Engineer: The target is an ankyrin repeat domain-containing protein from Burkholderia.

Target sequence: MSITWDGITGADVLDDAQVASRHALADAARDGAWATMLGLVAKQSSLVNATRLGGTSRYTPLHQAAYGGAPEEVVVELLQLGAWRMLRDAQGARPVDLAEQRGHRHLVALLTPQPRRFVPDGTLRDIQHHFHDMIRGRIAHLRVDALRLPELEPLLELDAKADSMWFGVPGMYGGFGYALHADGAAAVLVSKSWSRVVGGSGQRHEITADGCTLVEEGFV

Starting minibinder: MKKAEKILNKIESAANKLAQKVFEYFDTGGSEKAKDEIKAEIEELEDILEELLEEFKKEAKKNKDGFGPYKKEAREAIDFLEDVERMIFKK

Structure prediction before any mutation:
């Protein structure tokens, strides 16, 4: 089972039902309708970290729960559904930062990141930069704009042996499966990708702070 | 949004889910049973995509001018289904 990086920020690549679901989720989260919000995420867990289509705040459901001072059980359930403590909003704030700013002390412990992996911030930033450059190169021919490309900080809390990440790109009929290996300055992001345009042309890249290397091509 | 674009967005959504399951199939180091379960999910998604492509075909027949510009995208989804059949089912 893979964990989804959503990345969709605009409505024009979604069908009407998907647009309605995302707006309903964003509205429920903004309005503090926590039971409705949790029901929508449970129905489609790939949306647990989604932000409002066309929005500017980049608040996820967990950001909204932190800002609004939700009950502890709401936050526990969001985390069980796959919400990420380390995902930043448009101002760089994590959910815990919002809870602190708003005086919701009952949430601070639950929202405090608990990394399982330790990669220096500079190393992870450089890996992310190279990963994003590779993604942009692979999807440059597609008519998809304004994607939020995968941010790697949430990987630090994930169980490296449990699941891979998946980033599907509209129009690619494929995407990027990725996972972070090793710790510290030696960390390596392994990316497996394919696009229908090249007839099952798969690519595997190994990405370090020093750069991105294509290590295998042409397989599925 | 135009009718052709709405159907293509549904096709793209189903194809993205299918691509994720194909990734999971090859990423699984698990038992034959685990792979068989993923294959069943792939077959379900293929059925959905085939139904959507049939809908595209029927609507394109009714409105060649409105759908003609989008025939390339529909063909690419068909090619994707063929790739999945070859990769997962060896045919």
């Amino acid at each position: 089972m893979s964990i989804t990086w959503d990345g969709i920020t605009g409505a024009d690549v979604l069908d009407d039902a998907q647009v309605a679901s995302r707006h309903a989720l964003a509205d429920a989260a903004r309005d503090g309708a926590w039971a409705t919000m949790l029901g929508l995420v449970a129905k489609q867990s790939s949306l647990v970290n989604a932000t409002r289509l066309g929005g500017t705040s980049r608040y996820t459901p967990l950001h909204q729960a932190a800002y609004g001072g939700a009950p502890e059980e709401v936050v526990v359930e969001l985390l069980q559904l796959g919400a990420w403590r380390m995902l930043r909003d448009a101002q760089g704030a994590r959910p815990v930062d919002l809870a602190e700013q708003r005086g919701h002390r009952h949430l601070v412990a639950l929202l405090t990141p608990q990394p399982r992996r330790f990669v220096p911030d500079g190393t992870l930033r450089d890996i992310q930069h190279h990963f994003h450059d590779m993604i942009r190169g692979r999807i440059a021919h597609l008519r998809v704009d304004a994607l939020r490309l995968p941010e790697l900080e949430p990987l630090l809390e994930l169980d490296a042996k449990a699941d891979s990440m998946w980033f599907g790109v509209p129009g690619m009929y494929g995407g990027f499966g990725y996972a972070l290996h090793a710790d510290g300055a030696a960390a390596v992001l392994v990316s497996k990708s394919w696009s229908r345009v090249v007839g099952g042309s798969g690519q595997r890249h190994e990405i370090t702070a020093d750069g991105c290397t294509l290590v295998e091509e042409g397989f599925v | 949004m135009k009718k052709a674009e709405k159907i293509l967005n549904k096709i793209e959504s189903a194809a993205n889910k299918l691509a994720q399951k194909v990734f999971e199939y090859f990423d699984t180091g698990g038992s034959e049973k685990a792979k068989d379960e993923i294959k069943a999910e792939i077959e379900e998604l293929e059925d959905i995509l085939e139904e959507l492509l049939e809908e595209f075909k029927k609507e394109a027949k009714k409105n060649k001018d409105g759908f003609g510009p989008y025939k390339k995208e529909a063909r690419e989804a068909i090619d994707f289904l063929e790739d999945v059949e070859r990769m997962i089912f060896k045919k």

All structures and binding outcomes here are computed, not measured.

The first step is Asn9Arg/Met87Ile. Binder Asn9 hydrogen-bonds to the backbone of target Asp12 and Leu14, while Met87 rests on target Val220. What is the predicted effect on binding?

Analyst: Improvement. Arg9 keeps the Asp12 bond but not the Leu14 bond, and Ile87 only grazes target Val197. These contacts don't explain the gain. Both edits carry forward.

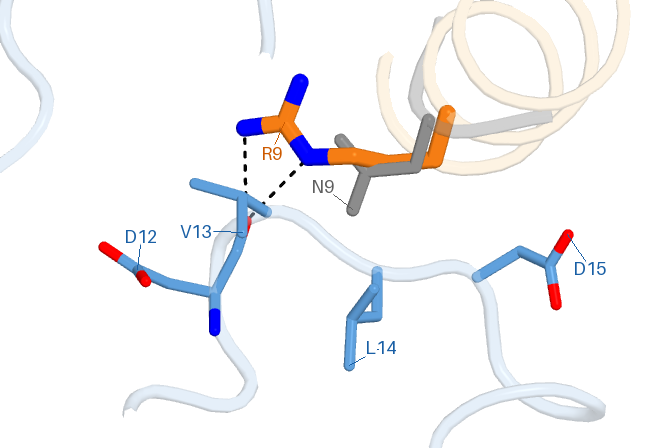
Asn9Arg beside target Asp12 to Asp15, with the old side chain gray, the new one orange and target residues blue. In every panel, a dashed line is a polar contact in that particular model; a bond that most other predictions lack is treated as absent in the text.

Engineer: Binder Ala19 sits against target Trp166 and Gly174. Does Ala19Phe tighten or loosen the modelled complex, relative to the best design so far?

Analyst: It loosens it. The ring additionally reaches target Tyr173, Trp194 and Val197, but binder Asp79 loses target Arg196. Phenylalanine may be too bulky here, and alanine stays.

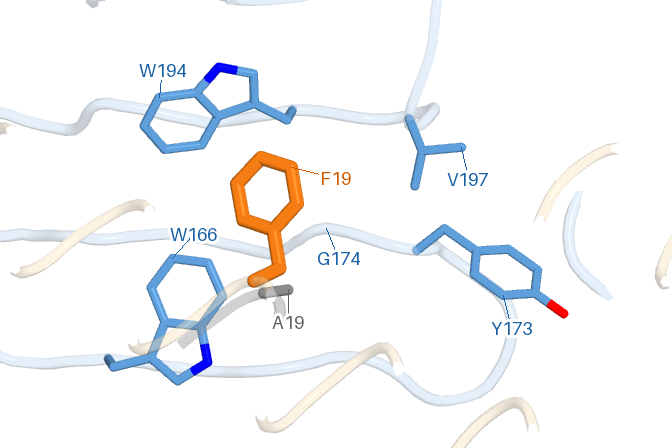
Ala19Phe among target Trp166, Tyr173, Gly174, Trp194 and Val197.

Engineer: Binder Glu24 touches target Met1 and hydrogen-bonds to Ser2's backbone and side chain. What happens to predicted binding with Glu24Asp?

Analyst: It improves, so the edit is kept. Asp24 preserves those bonds with a shorter side chain, which may cost less flexibility to hold in place.

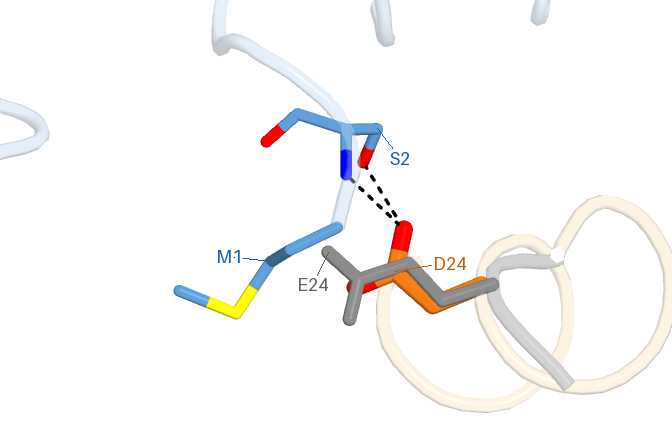
Glu24Asp beside target Met1 and Ser2.

Engineer: Binder Ile87 lies against target Val197. Claim: Ile87Glu is predicted to bind better than the best design so far. Agree or disagree?

Analyst: Disagree; it's about equal. Glu87 touches target Val198 and Val220 instead, suggesting this position needn't be hydrophobic. Isoleucine remains.

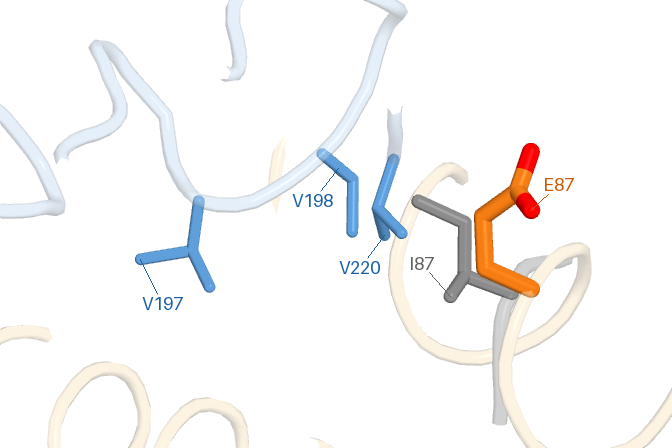
Ile87Glu near target Val197, Val198 and Val220.

Engineer: Asp24 and Asp27 hydrogen-bond to target Ser2 and Ser164 respectively, Gly66 has no lasting contact, and Ala77 meets target Tyr173. Predict target engagement for Asp24Leu/Asp27Glu/Gly66Glu/Ala77Val.

Analyst: Probably much weaker, so none is kept. Glu27 forms a salt bridge with target Lys192, Val77 still meets Tyr173, and Glu66 finds no partner. Leucine's side chain cannot hydrogen-bond, and losing the Ser2 bonds is a plausible cause, though not isolated.

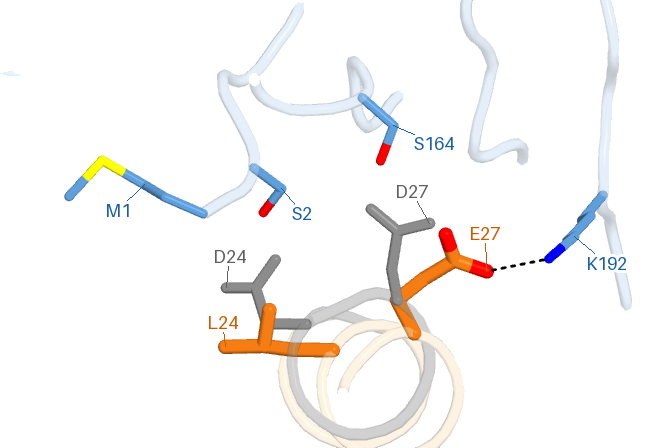
Asp27Glu and Asp24Leu with target Met1, Ser2, Ser164 and Lys192.

Engineer: Binder Ser13 hydrogen-bonds to target Gln18, and Phe23 nestles among target Ser2, Ser164, Trp166, Gly177 and Trp194. What is the predicted effect of Ser13Thr/Phe23Ile, briefly?

Analyst: Steep decline. Thr13 keeps its bond, but Ile23 loses Ser2, Ser164 and Gly177. The binder shifts, breaking hydrogen bonds from Gln20 and Asp24. A branched side chain probably can't replace the flat ring. Both edits are dropped.

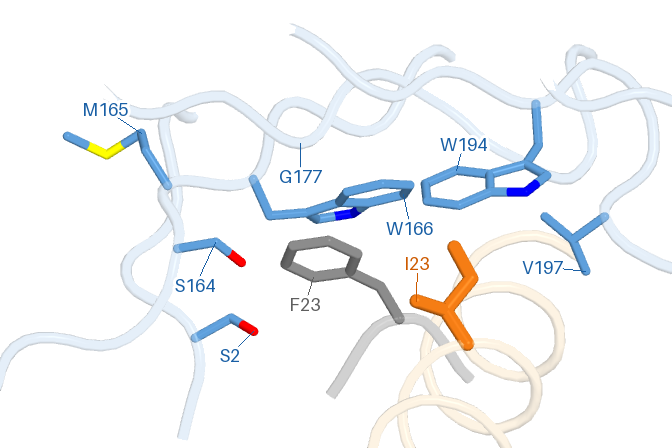
Phe23Ile with target Ser2, Ser164, Trp166, Gly177 and Trp194.

Engineer: Arg9 lies along target Asp12 to Asp15, Lys10 touches target Asp15, Asp24 bonds to target Ser2, and Glu76 meets target Tyr173. Does Arg9Tyr/Lys10Tyr/Asp24Ser/Glu76Tyr tighten or loosen the modelled complex?

Analyst: It loosens it greatly and is discarded. No reliable placement emerges, so the new contacts are unknown. Removing positive charges beside an acidic target loop may contribute.

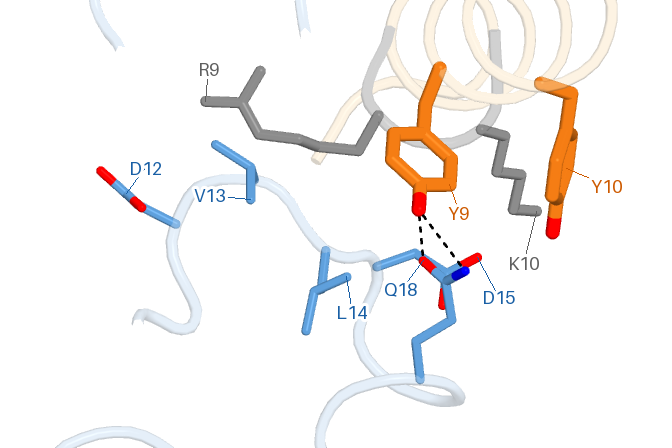
Arg9Tyr and Lys10Tyr with target Asp12 to Asp15 and Gln18.

Engineer: Val22 touches target Trp194, Phe23 lies by target Trp166, Glu76 meets target Tyr173, and Asp83 touches target Val197 and Val198. What happens to predicted binding with Val22Ile/Phe23Ile/Glu76Trp/Asp83Ile?

Analyst: It deteriorates sharply, and the variant is set aside. Its position on the target is uncertain. Losing Phe23 is again a suspect, but any of these edits could contribute.

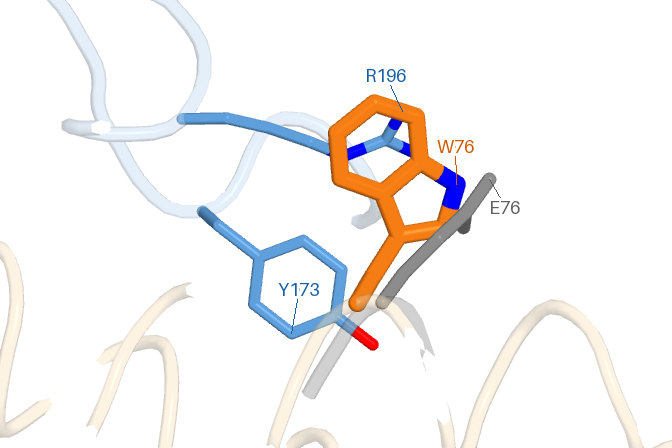
Glu76Trp, laid onto the earlier design's pose, beside target Tyr173 and Arg196.

Engineer: Gln20 hydrogen-bonds to target Ser2 and Thr4, while Phe23, Glu76 and Ile87 contact target Trp166, Tyr173 and Val197 respectively. Claim: Gln20Ala/Phe23Leu/Glu76Gln/Ile87Met is predicted to beat the best design so far.

Analyst: Disagree; it is expected to bind far worse, with no dependable docking arrangement. Removing both a polar anchor and the neighboring aromatic ring may be too much. Nothing carries forward.

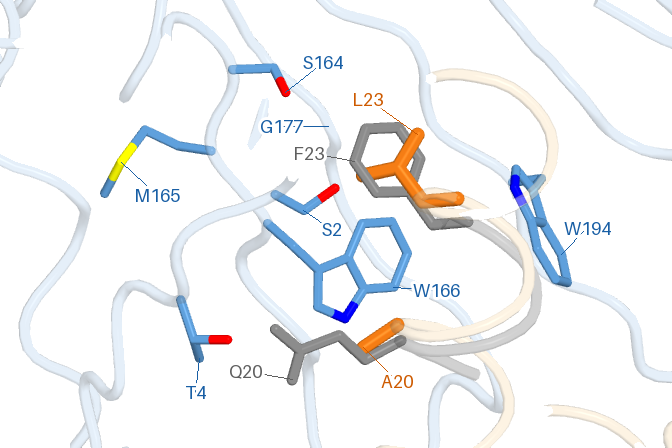
Phe23Leu and Gln20Ala with target Ser2, Thr4, Trp166 and Trp194.

Engineer: Lys10 touches target Asp15, Gln20 bonds to target Ser2 and Thr4, and Lys61 and Asp79 lack stable contacts. Predict engagement for Lys10Arg/Gln20Lys/Lys61Gly/Asp79Leu.

Analyst: Probably no real change, so none is adopted. Arg10 still touches Asp15, Gly61 stays clear, and Leu79 reaches target Arg196. Lys20 loses Thr4 but bonds to Ser2 and lies against target Trp166, apparently standing in for glutamine.

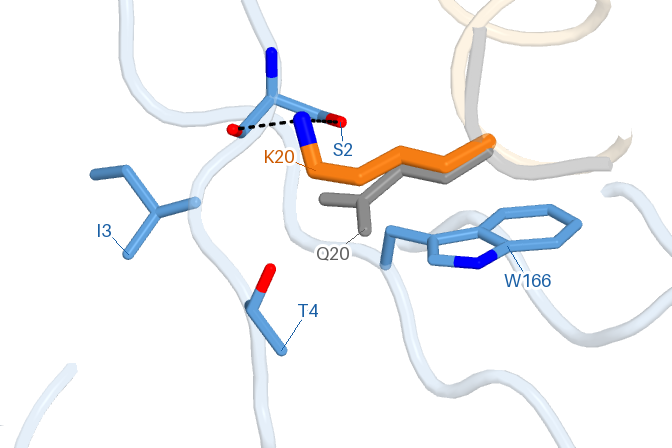
Gln20Lys with target Ser2, Ile3, Thr4 and Trp166.

Engineer: Now Glu12Leu/Asn16Tyr/Ala19Thr/Asp27Glu. Binder Glu12 grazes target Tyr173, Asn16 grazes target Val169 and Pro170, and Ala19 only brushes the patch around target Trp166. Asp27 bonds to target Ser164. A verdict on the prediction?

Analyst: Improvement. Tyr16 packs against target Ile8, Gly168 and Pro170, while Thr19 settles against target Trp166, Tyr173, Gly174 and Trp194. Glu27 keeps Ser164 and adds a salt bridge to target Lys192. Leu12 makes only light contact. Filling gaps without crowding may explain it, though no edit earns sole credit. All four carry forward.

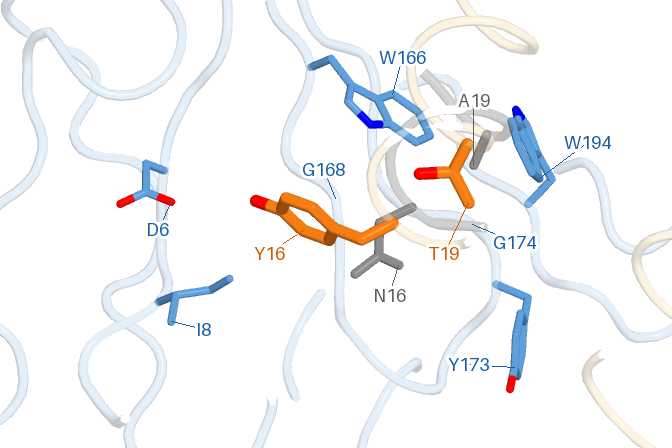
Ala19Thr and Asn16Tyr with target Ile8, Trp166, Gly168, Tyr173, Gly174 and Trp194.

Engineer: Lys6 grazes target Asp16, Tyr16 lies on target Pro170, Ala77 meets target Tyr173, and Phe80 contacts both Tyr173 and target Arg196. Does Lys6His/Tyr16Phe/Ala77Ile/Phe80Glu tighten or loosen the modelled complex?

Analyst: It loosens it greatly and is dropped. His6 bonds to Asp16, and Phe16 and Ile77 retain their predecessors' packing. Glu80 forms a salt bridge with Arg196 but leaves Tyr173. That charge pair may be a poor substitute for aromatic packing.

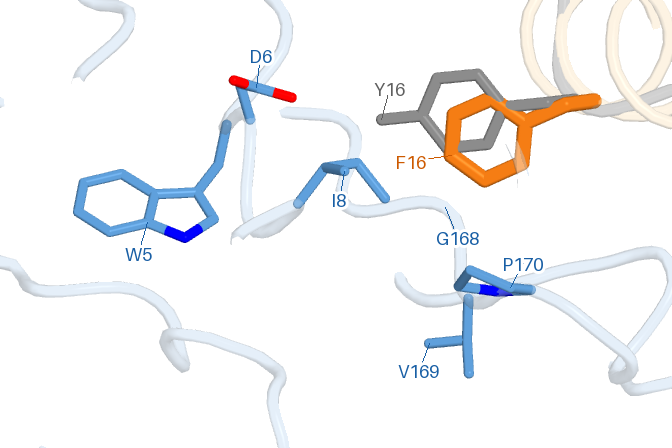
Tyr16Phe beside target Ile8, Gly168, Val169 and Pro170.

Engineer: Binder Lys17 skims target Gln18, and Gln20 bonds to target Ser2 and Thr4. What happens to predicted binding with Lys17Tyr/Gln20Lys?

Analyst: It stays about level, and neither is kept. Tyr17 hydrogen-bonds to target Gln18, Arg22 and Gln44, while Lys20 holds Ser2. The new bonds may merely replace bonds to water.

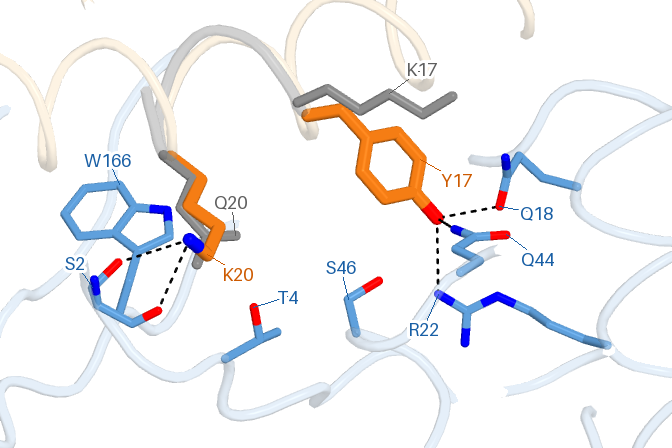
Gln20Lys and Lys17Tyr with target Ser2, Thr4, Gln18, Arg22 and Gln44.

Engineer: Binder Phe80 packs against target Tyr173 and Arg196. Claim: Phe80Gln is predicted to bind better than the best design so far.

Analyst: Disagree; the prediction is worse, so phenylalanine stays. Gln80 keeps Tyr173 but loses Arg196. This lone edit suggests the ring matters, perhaps because its face suits both tyrosine and positively charged arginine.

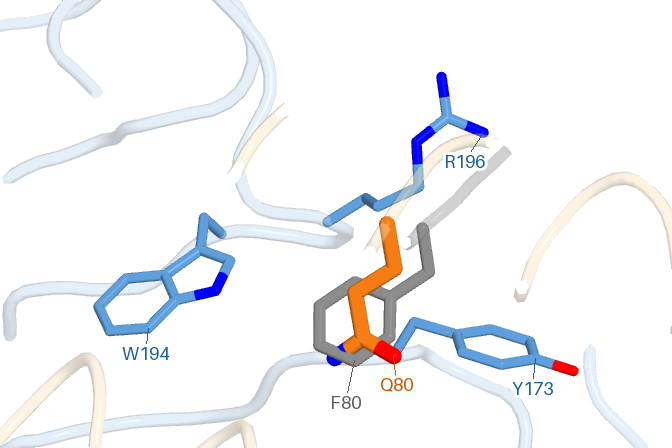
Phe80Gln with target Tyr173, Trp194 and Arg196.

Engineer: Gln20 bonds to target Ser2 and Thr4, and Pro69 has no persistent partner. Predict engagement for Gln20Lys/Pro69Glu.

Analyst: Probably unchanged, and neither is adopted. Lys20 again holds Ser2, and Glu69 forms a salt bridge with target Arg143, perhaps too exposed to add much.

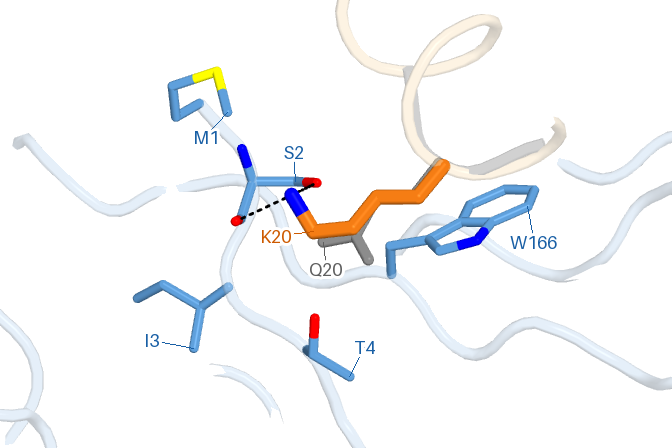
Gln20Lys beside target Met1 to Thr4 and Trp166.

Engineer: Lys21 brushes target Met1, and Phe80 spans target Tyr173 and Arg196. What is predicted for Lys21Asp/Phe80Leu?

Analyst: Decline. Asp21 loses touch with the target, and Leu80 keeps only Tyr173. The resemblance to Phe80Gln suggests hydrophobicity alone can't replace the ring, though Asp21 may contribute. Both are dropped.

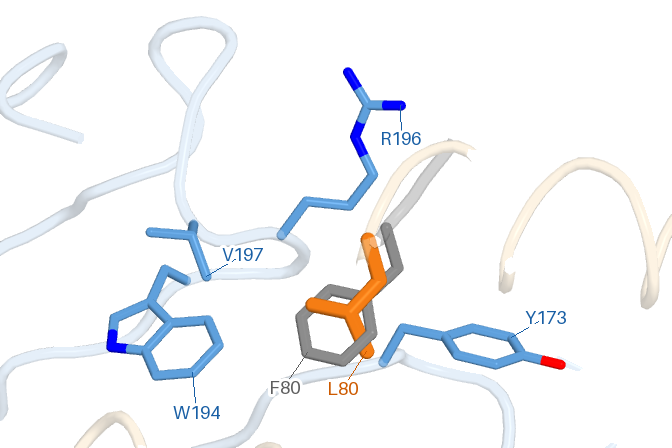
Phe80Leu with target Tyr173, Trp194, Arg196 and Val197.

Engineer: Glu73 has a backbone hydrogen bond with target Tyr173, and Asp83 a salt bridge with target Arg196. Does Glu73Arg/Asp83Ser tighten or loosen the modelled complex?

Analyst: Neither; it is about the same, and the edits aren't kept. Arg73 only skims Tyr173, and Ser83 touches target Val197 instead. Both original bonds appear dispensable.

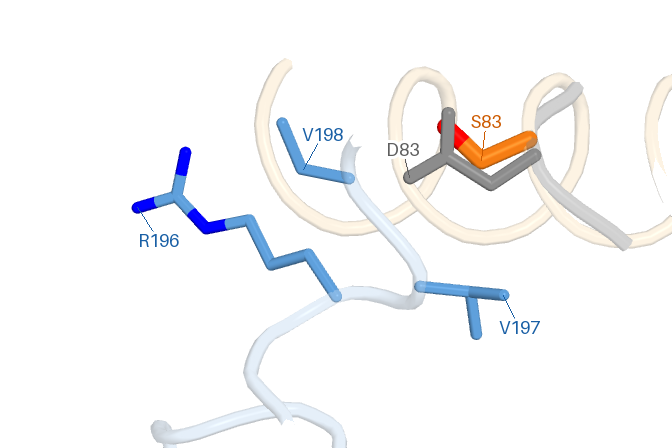
Asp83Ser near target Arg196, Val197 and Val198.

Engineer: Binder Leu12 lightly touches target Val13, Gly171 and Tyr173, and Ala77 rests on Tyr173. What happens to predicted binding with Leu12Met/Ala77Tyr?

Analyst: It deteriorates, so neither is kept. Met12 packs against Val13 and Tyr77 against Tyr173, but binder Ala15 loses Tyr173 and Thr19 loses target Trp166. The large ring may nudge the first helix away.

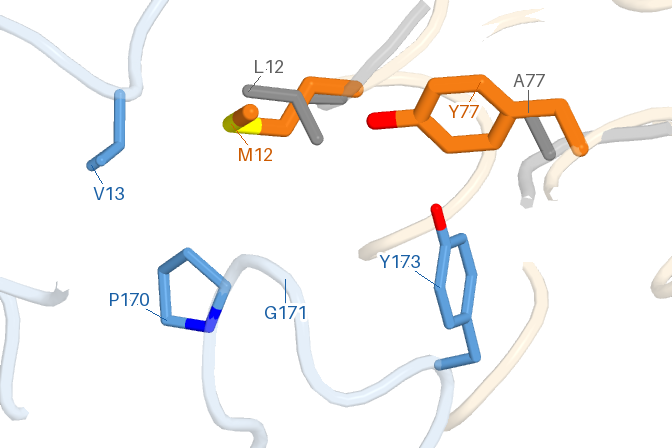
Leu12Met and Ala77Tyr with target Val13, Pro170, Gly171 and Tyr173.

Engineer: Which design is best overall?

Analyst: The one carrying Asn9Arg/Glu12Leu/Asn16Tyr/Ala19Thr/Glu24Asp/Asp27Glu/Met87Ile. It is predicted to bind far better than the start, with a confidently modelled interface.

Its sequence: MKKAEKILRKILSAAYKLTQKVFDYFETGGSEKAKDEIKAEIEELEDILEELLEEFKKEAKKNKDGFGPYKKEAREAIDFLEDVERIIFKK

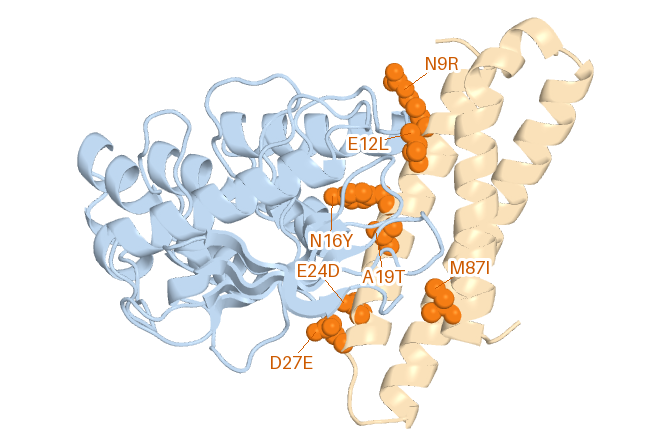
The whole final complex, with the target pale blue, the binder pale orange and side chains that differ from the start as orange spheres.

Engineer: What does this target want from a binder?

Analyst: The predictions favor phenylalanine at binder position 23, against target Trp166, and at 80, against target Tyr173 and Arg196. Every variant replacing either fares worse, though only Phe80 is tested alone.

On the first helix, they favor Asp24 bonding to target Ser2, with glutamine or lysine at 20 doing likewise. As a group, they favor Leu12, an aromatic Tyr16 against target Pro170, a compact Thr19 by target Trp166, and Glu27 paired with target Lys192. Arg9 along the acidic target loop also arrives with another edit, so its own contribution is uncertain.

They argue against a bulky ring at 19 and, less directly, against enlarging Ala77 or removing the hydrogen bonds at 24. Extra polar contacts from 17 or 69 bring no evident predicted gain.